Biochemist: The target is a DUF4160 domain-containing protein from Bacteriovoracaceae.

Target sequence: MPKLYEYKGLVIFFYSNEHEPIHVHAQYGDTEGKIEIVLLMGQIVGLKYERVTGRKSLNRSKRLQFEKLVKVLADEIVQSWINYFVLHKKIITKKIDLKL

Starting minibinder sequence: EEEEEEEEELVRRVYRRFKNGSINYYSRRNPRKARKVRRLFNRKFYYKLKRIYRKAYRYYRRRRKRAIAVDILYWKMRLKIKKL

A model of the two together, with the target as the first chain:
Amino acid sequence: MPKLYEYKGLVIFFYSNEHEPIHVHAQYGDTEGKIEIVLLMGQIVGLKYERVTGRKSLNRSKRLQFEKLVKVLADEIVQSWINYFVLHKKIITKKIDLKL
Amino acid sequence: EEEEEEEEELVRRVYRRFKNGSINYYSRRNPRKARKVRRLFNRKFYYKLKRIYRKAYRYYRRRRKRAIAVDILYWKMRLKIKKL
């Protein structure tokens, strides 16, 4: 489970066994959500929040933080996905201290 | 093989279209950036893109997911232009 970021109790990560569509997950305690990043011709054209089957949803505050993080970091997340799944490179977790 | 030659032709076509489109877009808007884009799209960069495409396509070939491999190719080209 490659972790990308840690932010105020949110852990942002990929599941190593997930493929396309590109999904990035956020965990906060026993709650979880995911965002699909939609590419079209190499451009990010959509960010879709989704529930994770069998998991409690993120509360409203943490969902908004997660959505904002992904919107700000979208380019970096896509590059990390390619690096990990296509190029077989390790992911180094970043702790985010900045107020978003 | 025949499949590999088809994929190479696809990569060449995508590369040329994106290169020419990008140069045309910047030629009137930012001529200095248009010159940088022209220099970016050299033979070394083309072969780098071929390698990335092959890795991506090999990963998804059983699903016949050319679209994903092509999107990754576009992603790389857009990212490089963004950093100029």
């Amino acid at each position: 489970m490659p972790k990308l970021y840690e932010y105020k109790g949110l852990v942002i990560f990929f599941y190593s066994n997930e493929h396309e569509p590109i999904h990035v997950h956020a965990q906060y305690g026993d709650t979880e959500g995911k965002i699909e990043i939609v590419l079209l011709m190499g451009q990010i054209v959509g960010l879709k929040y989704e529930r994770v089957t069998g998991r409690k949803s993120l509360n409203r505050s943490k969902r908004l933080q997660f959505e904002k993080l992904v919107k700000v970091l979208a380019d970096e997340i896509v590059q990390s996905w390619i690096n990990y799944f296509v190029l077989h490179k390790k992911i180094i977790t970043k702790k985010i201290d900045l107020k978003l | 093989e025949e499949e590999e030659e088809e994929e190479e032709e696809l990569v060449r076509r995508v590369y040329r279209r994106f290169k020419n489109g990008s140069i045309n877009y910047y030629s009137r808007r930012n001529p200095r950036k248009a010159r940088k884009v022209r220099r970016l799209f050299n033979r070394k960069f083309y072969y780098k893109l071929k390698r990335i495409y092959r890795k991506a396509y090999r990963y998804y070939r059983r699903r016949r997911k050319r679209a994903i491999a092509v999107d990754i190719l576009y992603w790389k080209m857009r990212l490089k232009i963004k950093k100029l």

Structural biologist: All the structures and binding effects we discuss are predicted, not measured.

Biochemist: Does mutating binder Trp75 to Phe weaken binding?

Structural biologist: No, it is predicted to strengthen it, and this becomes the current lead. The smaller ring gives up target Leu39, Ile44 and a hydrogen bond to Gln79, but stays against target Val78 and Ile82. Binder Lys76 now bonds to that glutamine, which may compensate.

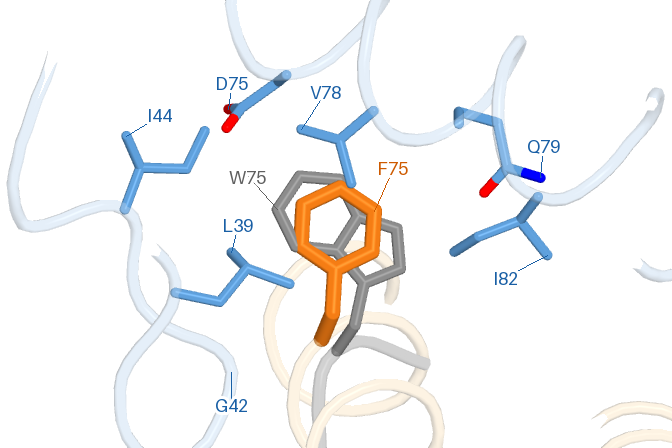
Binder Trp75 to Phe, with the old side chain gray, the new one orange, and target residues including Val78, Gln79 and Ile82 blue. Each close-up shows one of several predicted models, with close polar atoms joined by dashes; the discussion ignores those that don't recur across predictions.

Biochemist: How does binder Asp71 to Glu compare with the current lead?

Structural biologist: It probably matches it, so the lead stands. Both acids hydrogen-bond to the backbone of target loop residues Met41 and Gly42. Glutamate also reaches target Leu40, while binder Phe75 loses touch with target Gly42.

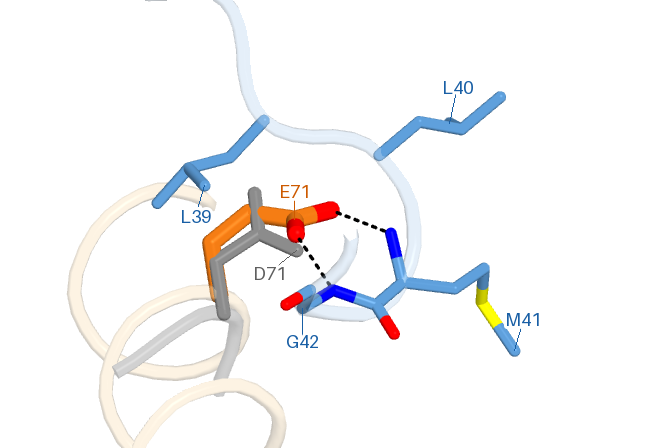
Binder Asp71 to Glu beside target Leu39, Leu40, Met41 and Gly42.

Biochemist: How do binder Ile68 to Thr, Asp71 to Glu, Arg78 to Glu and Lys82 to Ser look for binding?

Structural biologist: Very poor; predicted binding deteriorates sharply. Position 68 leaves target Glu20, 78 loses its hydrogen bond to the target Met41 backbone, and 82 loses its salt bridge to target Asp75. Since Glu71 alone is neutral, the other mutations are the likelier cause.

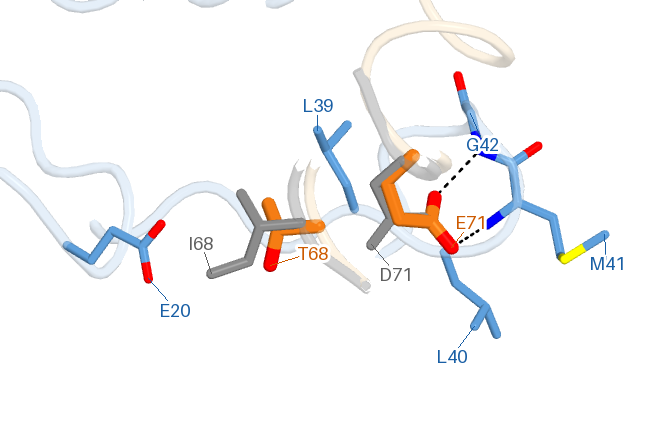
Binder Asp71 to Glu and Ile68 to Thr, with target Glu20, Met41 and Gly42.

Biochemist: With Asp71 to Val, Tyr74 to Val, Leu79 to Tyr and Lys82 to Ser, does the binder hold on more tightly?

Structural biologist: Seemingly not; its modelled grip loosens greatly. The Val71 side chain cannot hydrogen-bond to the target loop, Val74 meets target Gly42 instead of Met41, and the salt bridge to target Asp75 disappears. Binder Arg78 also loses its backbone bond, while Tyr79 keeps leucine's partners. The lost polar contacts plausibly account for the drop.

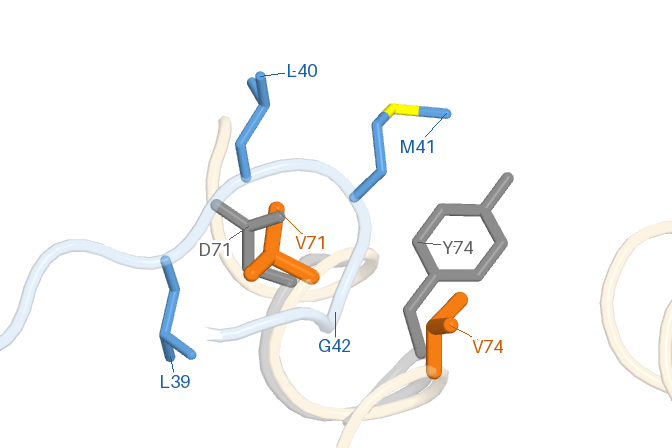
Binder Asp71 to Val and Tyr74 to Val beside target Leu39 through Gly42.

Biochemist: Would Ile52 to Lys, Ile68 to Arg, Asp71 to Tyr and Ile72 to Glu hurt how the binder sticks?

Structural biologist: Yes, they're predicted to hurt badly. No reliable bound arrangement emerges, so the new contacts are unknown. Removing the loop-binding aspartate could contribute, as could putting a charge where binder Ile72 meets the hydrophobic target Ile82.

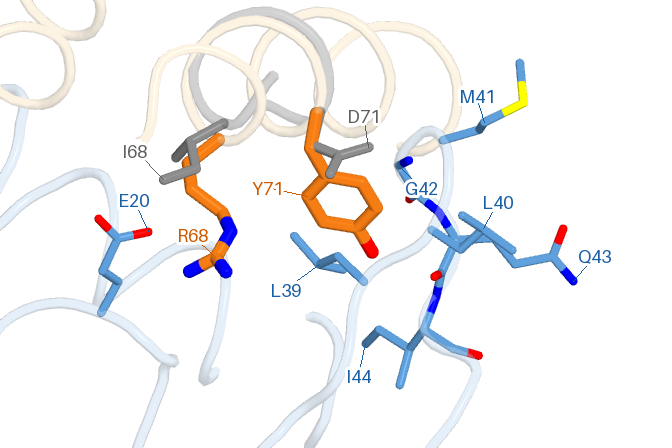
Binder Asp71 to Tyr and Ile68 to Arg, overlaid on the earlier pose near target Glu20 and Leu39 through Ile44.

Biochemist: True or false: binder Glu1 to Asp changes binding very little.

Structural biologist: True, by prediction. Neither acid makes lasting contact with the target, and the current lead still carries only Trp75 to Phe.

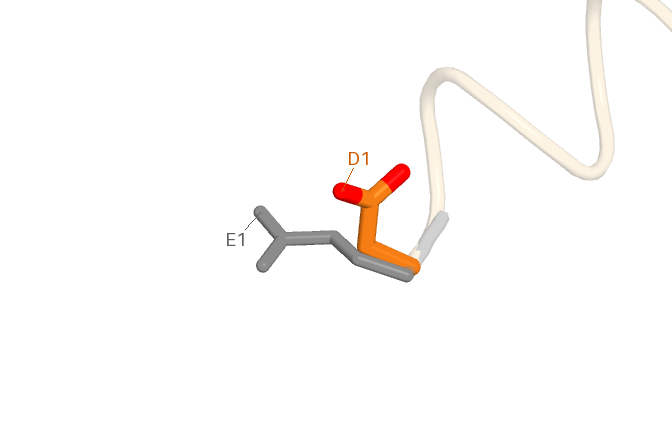
Binder Glu1 to Asp, with no target residue close enough to show.

Biochemist: Do binder Tyr60 to Phe and Ile68 to Gln weaken binding?

Structural biologist: No, computed binding strengthens, and both join the current lead. Phe60 keeps tyrosine's contacts with target Glu20 and Trp81, so the hydroxyl looks dispensable. Gln68 hydrogen-bonds to target Glu20, where isoleucine only rested against it. A polar partner may suit that acid better, though this step doesn't separate the mutations.

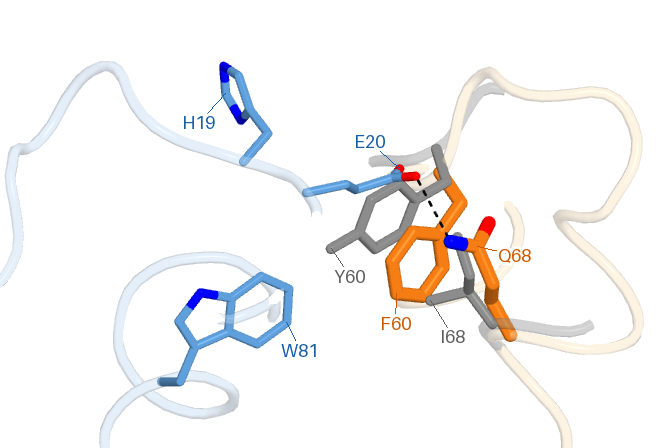
Binder Tyr60 to Phe and Ile68 to Gln, with target His19, Glu20 and Trp81.

Biochemist: Evaluate binder Ile52 to Tyr with Arg78 to Asp against the current lead.

Structural biologist: The pair probably underperforms it. Tyr52 gains packing against target Ile82 and Leu87, but Asp78 loses the bond to the target Met41 backbone and only grazes Gln43. Binder Gln68 and Lys76 lose their hydrogen bonds too. New contacts, including a salt bridge from binder Lys65 to target Glu20, apparently don't compensate.

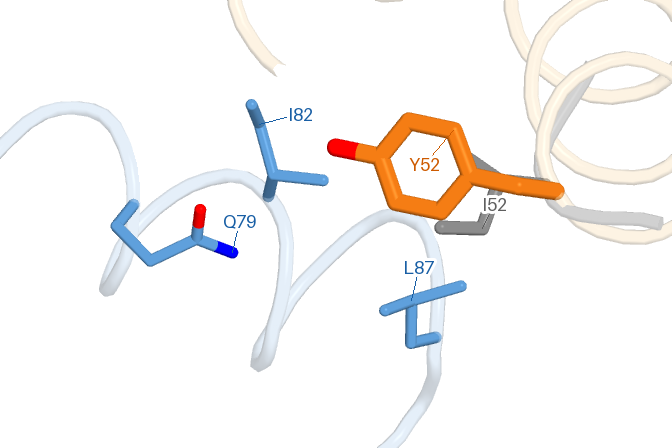
Binder Ile52 to Tyr near target Gln79, Ile82 and Leu87.

Biochemist: How does binding look with binder Asp71 to Ile and Phe75 to Ile?

Structural biologist: Very poor; it is predicted to fall steeply, with no trustworthy pose to inspect. Isoleucine cannot supply aspartate's hydrogen bonds, and its branched shape may fit target Val78 and Ile82 less well than a flat ring.

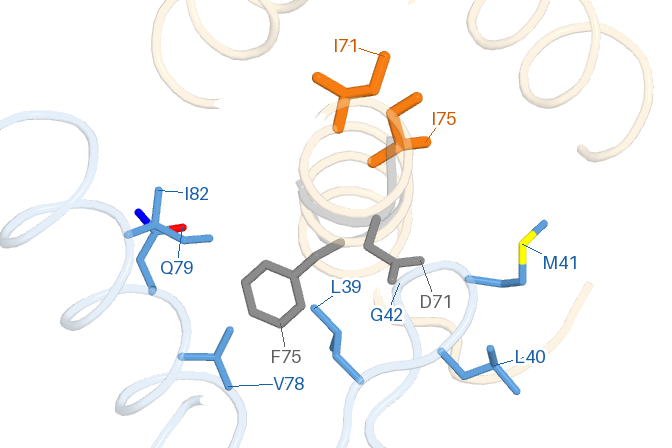
Binder Phe75 to Ile and Asp71 to Ile, overlaid on the earlier pose near target Met41, Gly42, Val78 and Ile82.

Biochemist: Does a binder with Ala56 to Arg, Tyr59 to Arg, Arg62 to Lys and Asp71 to Asn hold on more tightly?

Structural biologist: Seemingly not; its predicted grip loosens. Arg56 takes over the salt bridge to target Glu20 from position 62, and Asn71 still bonds to the target loop. However, position 59 abandons target His19, Trp81, Phe85 and Val86, and binder Phe60 loses its packing as well. Uncovering that largely aromatic patch is the likely cost.

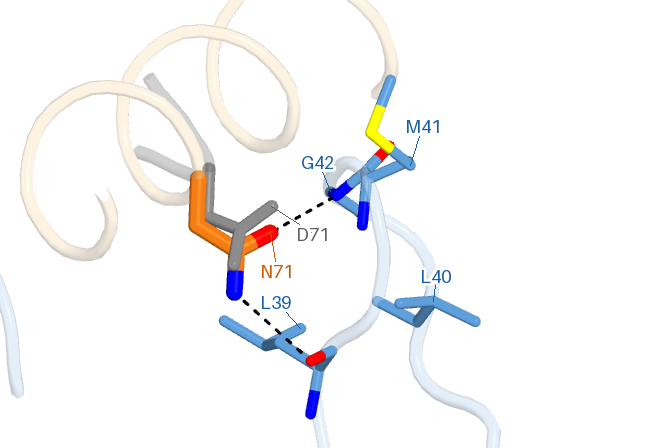
Binder Asp71 to Asn beside target Leu39 through Gly42.

Biochemist: Would Glu9 to Ala, Phe18 to Tyr, Asp71 to Glu and Leu79 to Met hurt the binder's hold?

Structural biologist: No, they're expected to help, actually, and all enter the current lead. Glu71 keeps the loop bonds and adds target Leu39, while Met79 stays against target Asp75. Binder Arg78 shifts its backbone bond from target Met41 to Gly42 and gains a salt bridge to target Asp75, though binder Gln68 loses its hydrogen bond. Positions 9 and 18 lie outside the interface. The new bridge may help, but no single mutation can take the credit.

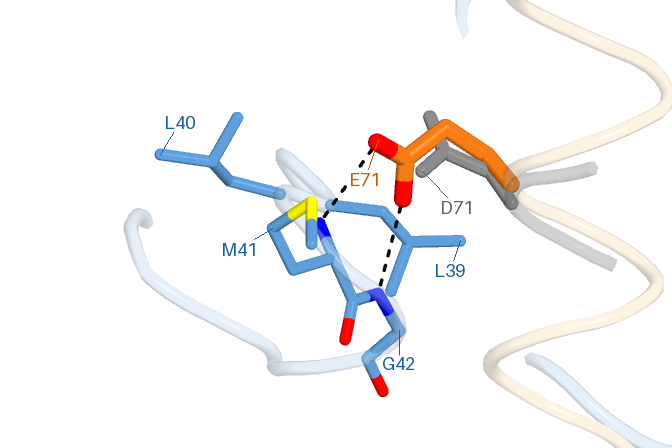
Binder Asp71 to Glu, with target Leu39, Leu40, Met41 and Gly42.

Biochemist: True or false: binder Lys55 to Arg with Tyr59 to Gln makes little difference.

Structural biologist: False; modelled binding deteriorates. Arg55 settles against target Val86 and Gln59 makes a backbone hydrogen bond with target His19. That seems a poor exchange for tyrosine's packing against target Trp81 and Phe85 and its bond to the Glu18 backbone.

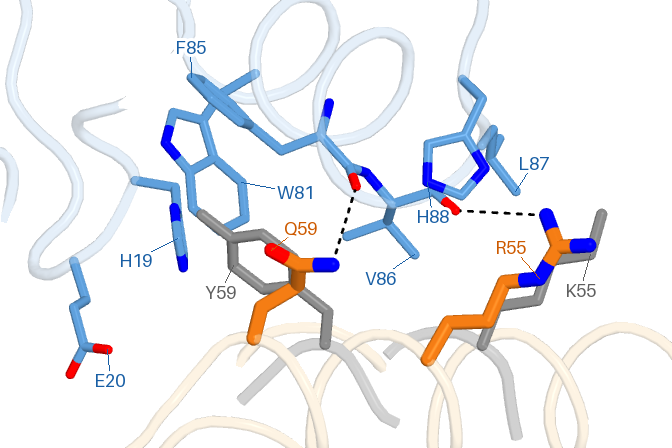
Binder Tyr59 to Gln and Lys55 to Arg near target His19, Trp81, Phe85 and Val86.

Biochemist: Do binder Tyr59 to Phe, Gln68 to Glu, Glu71 to Asn and Phe75 to Thr weaken binding?

Structural biologist: Yes, severely, the prediction says. Phe59 retains the aromatic contacts, Asn71 retains the loop bonds, and position 68 has no stable partner either way. Thr75 keeps only target Ile82, losing Asp75, Val78 and Gln79 on that helix. The missing ring is my main suspect, though it isn't isolated here.

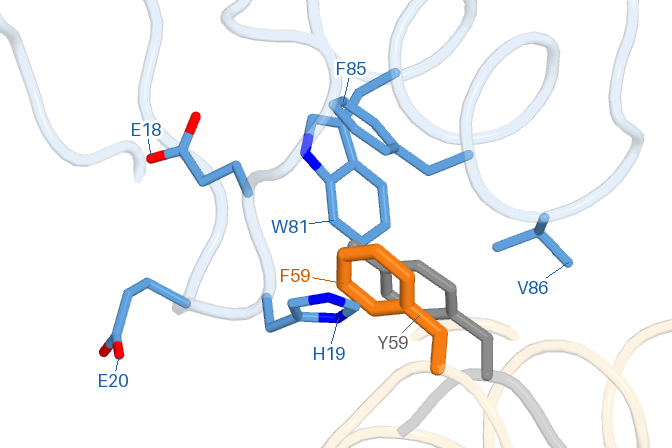
Binder Tyr59 to Phe near target His19, Trp81 and Phe85.

Biochemist: How does binder Glu7 to Ile fare against the current lead?

Structural biologist: It probably outperforms it in predicted binding, and becomes the current lead. Neither residue steadily touches the target, so the contacts don't explain the gain.

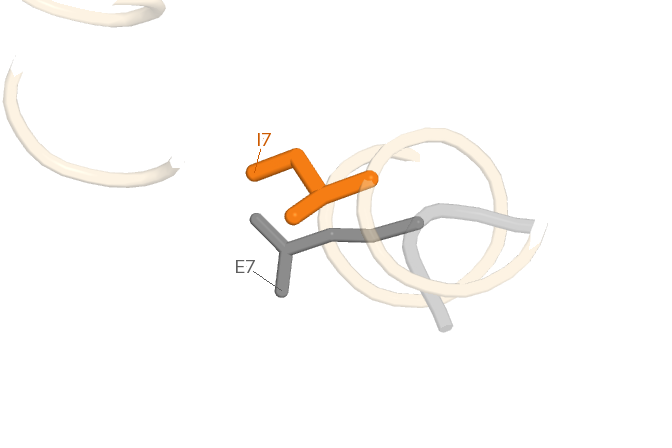
Binder Glu7 to Ile, with no target residue near enough to draw.

Biochemist: How do binder Ala56 to Leu and Phe60 to Arg look?

Structural biologist: Very poor; computed binding drops sharply. Leu56 rests against target Val86, and Arg60 forms a salt bridge with target Glu20. But phenylalanine's contacts with target Pro21 and Trp81 vanish, and binder Tyr59 leaves target Pro21, Trp81 and Phe85. A charge pair apparently cannot replace that ring packing.

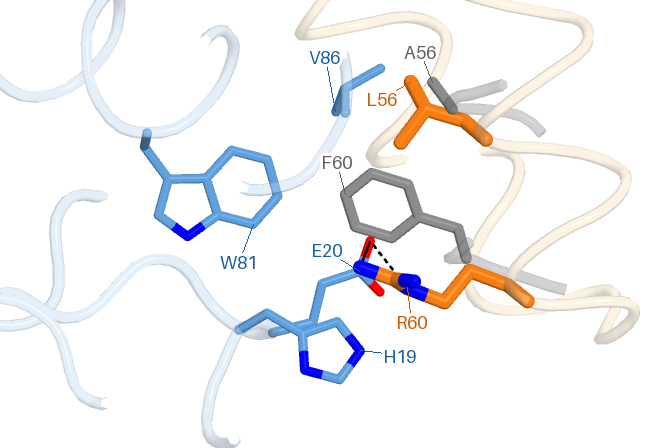
Binder Phe60 to Arg and Ala56 to Leu, with the old binder overlaid on the new pose near target Glu20, Trp81 and Val86.

Biochemist: Does the Arg61 to Ser binder hold on more tightly?

Structural biologist: Seemingly not; its predicted grip stays similar, so the current lead stands. Although next to binder Phe60, neither side chain engages the target.

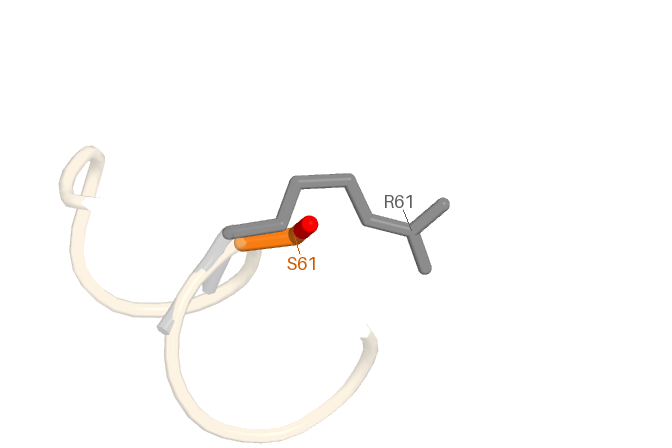
Binder Arg61 to Ser, with no target residue close enough to appear.

Biochemist: Would Lys19 to Arg hurt how the binder sticks?

Structural biologist: No, the prediction suggests no real effect, and the mutation isn't kept. It preserves the positive charge at a position with no lasting target contact.

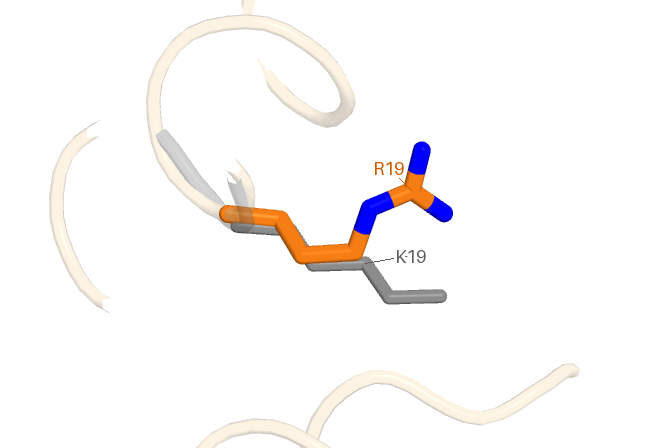
Binder Lys19 to Arg, with no target residue within drawing range.

Biochemist: True or false: binder Tyr59 to Gln with Tyr74 to Asn changes binding very little.

Structural biologist: False; predicted binding deteriorates greatly. Gln59 bonds to the target Phe85 backbone but gives up tyrosine's packing against target Pro21, Trp81 and Phe85. Asn74 still touches target Met41, though a small amide may cover methionine less well. Again, a hydrogen bond seems no substitute for the ring at 59.

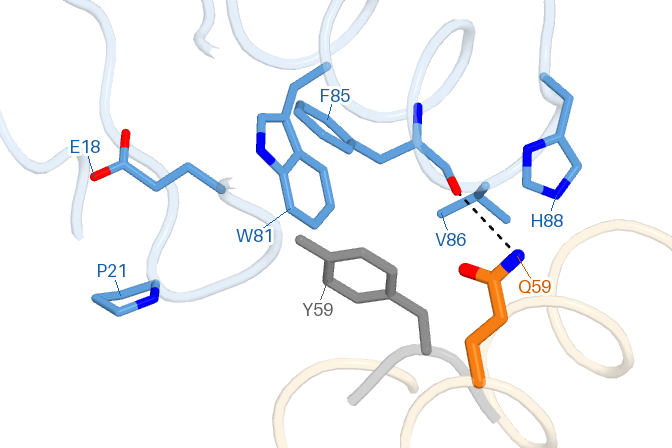
Binder Tyr59 to Gln near target Pro21, Trp81 and Phe85.

Biochemist: Which design is best overall?

Structural biologist: The one carrying Glu7 to Ile, Glu9 to Ala, Phe18 to Tyr, Tyr60 to Phe, Ile68 to Gln, Asp71 to Glu, Trp75 to Phe and Leu79 to Met. It is predicted to bind far better than the start, with a confidently modelled interface.

Final sequence: EEEEEEIEALVRRVYRRYKNGSINYYSRRNPRKARKVRRLFNRKFYYKLKRIYRKAYRYFRRRRKRAQAVEILYFKMRMKIKKL

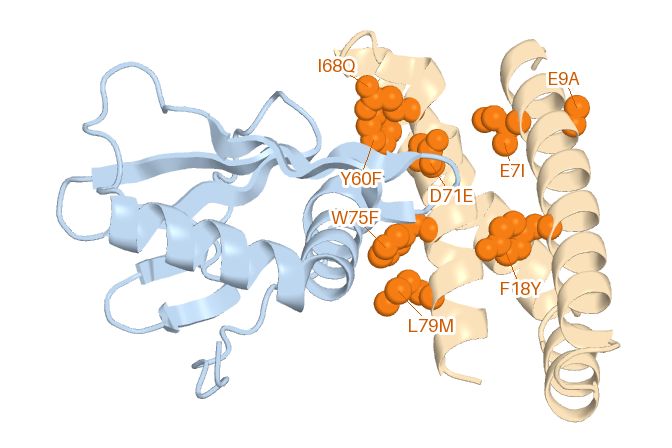
The final complex, with the target pale blue, the binder pale orange, and side chains that differ from the start as orange spheres.

Biochemist: What does this target want from a binder?

Structural biologist: The predictions favor aromatic rings at binder 59 and 60, covering target Pro21, Trp81 and Phe85. At binder 75 they prefer phenylalanine to tryptophan against target Val78 and Ile82, with binder Ile72 alongside and Lys76 bonding to target Gln79.

At binder 71 they favor a hydrogen-bond acceptor for the backbone of target Met41 and Gly42. Aspartate and glutamate both serve; asparagine keeps the bonds but appears only in losing combinations. Binder Tyr74 covers target Met41, while the positive binder residues Arg78 and Lys82 pair with target Asp75.

They disfavor nonaromatic residues at binder 59, 60 or 75, hydrophobic ones at 71, acids at 78 and serine at 82. Those warnings come from combined mutations, so each is an inference, but new polar contacts repeatedly fail to make up for lost aromatic packing.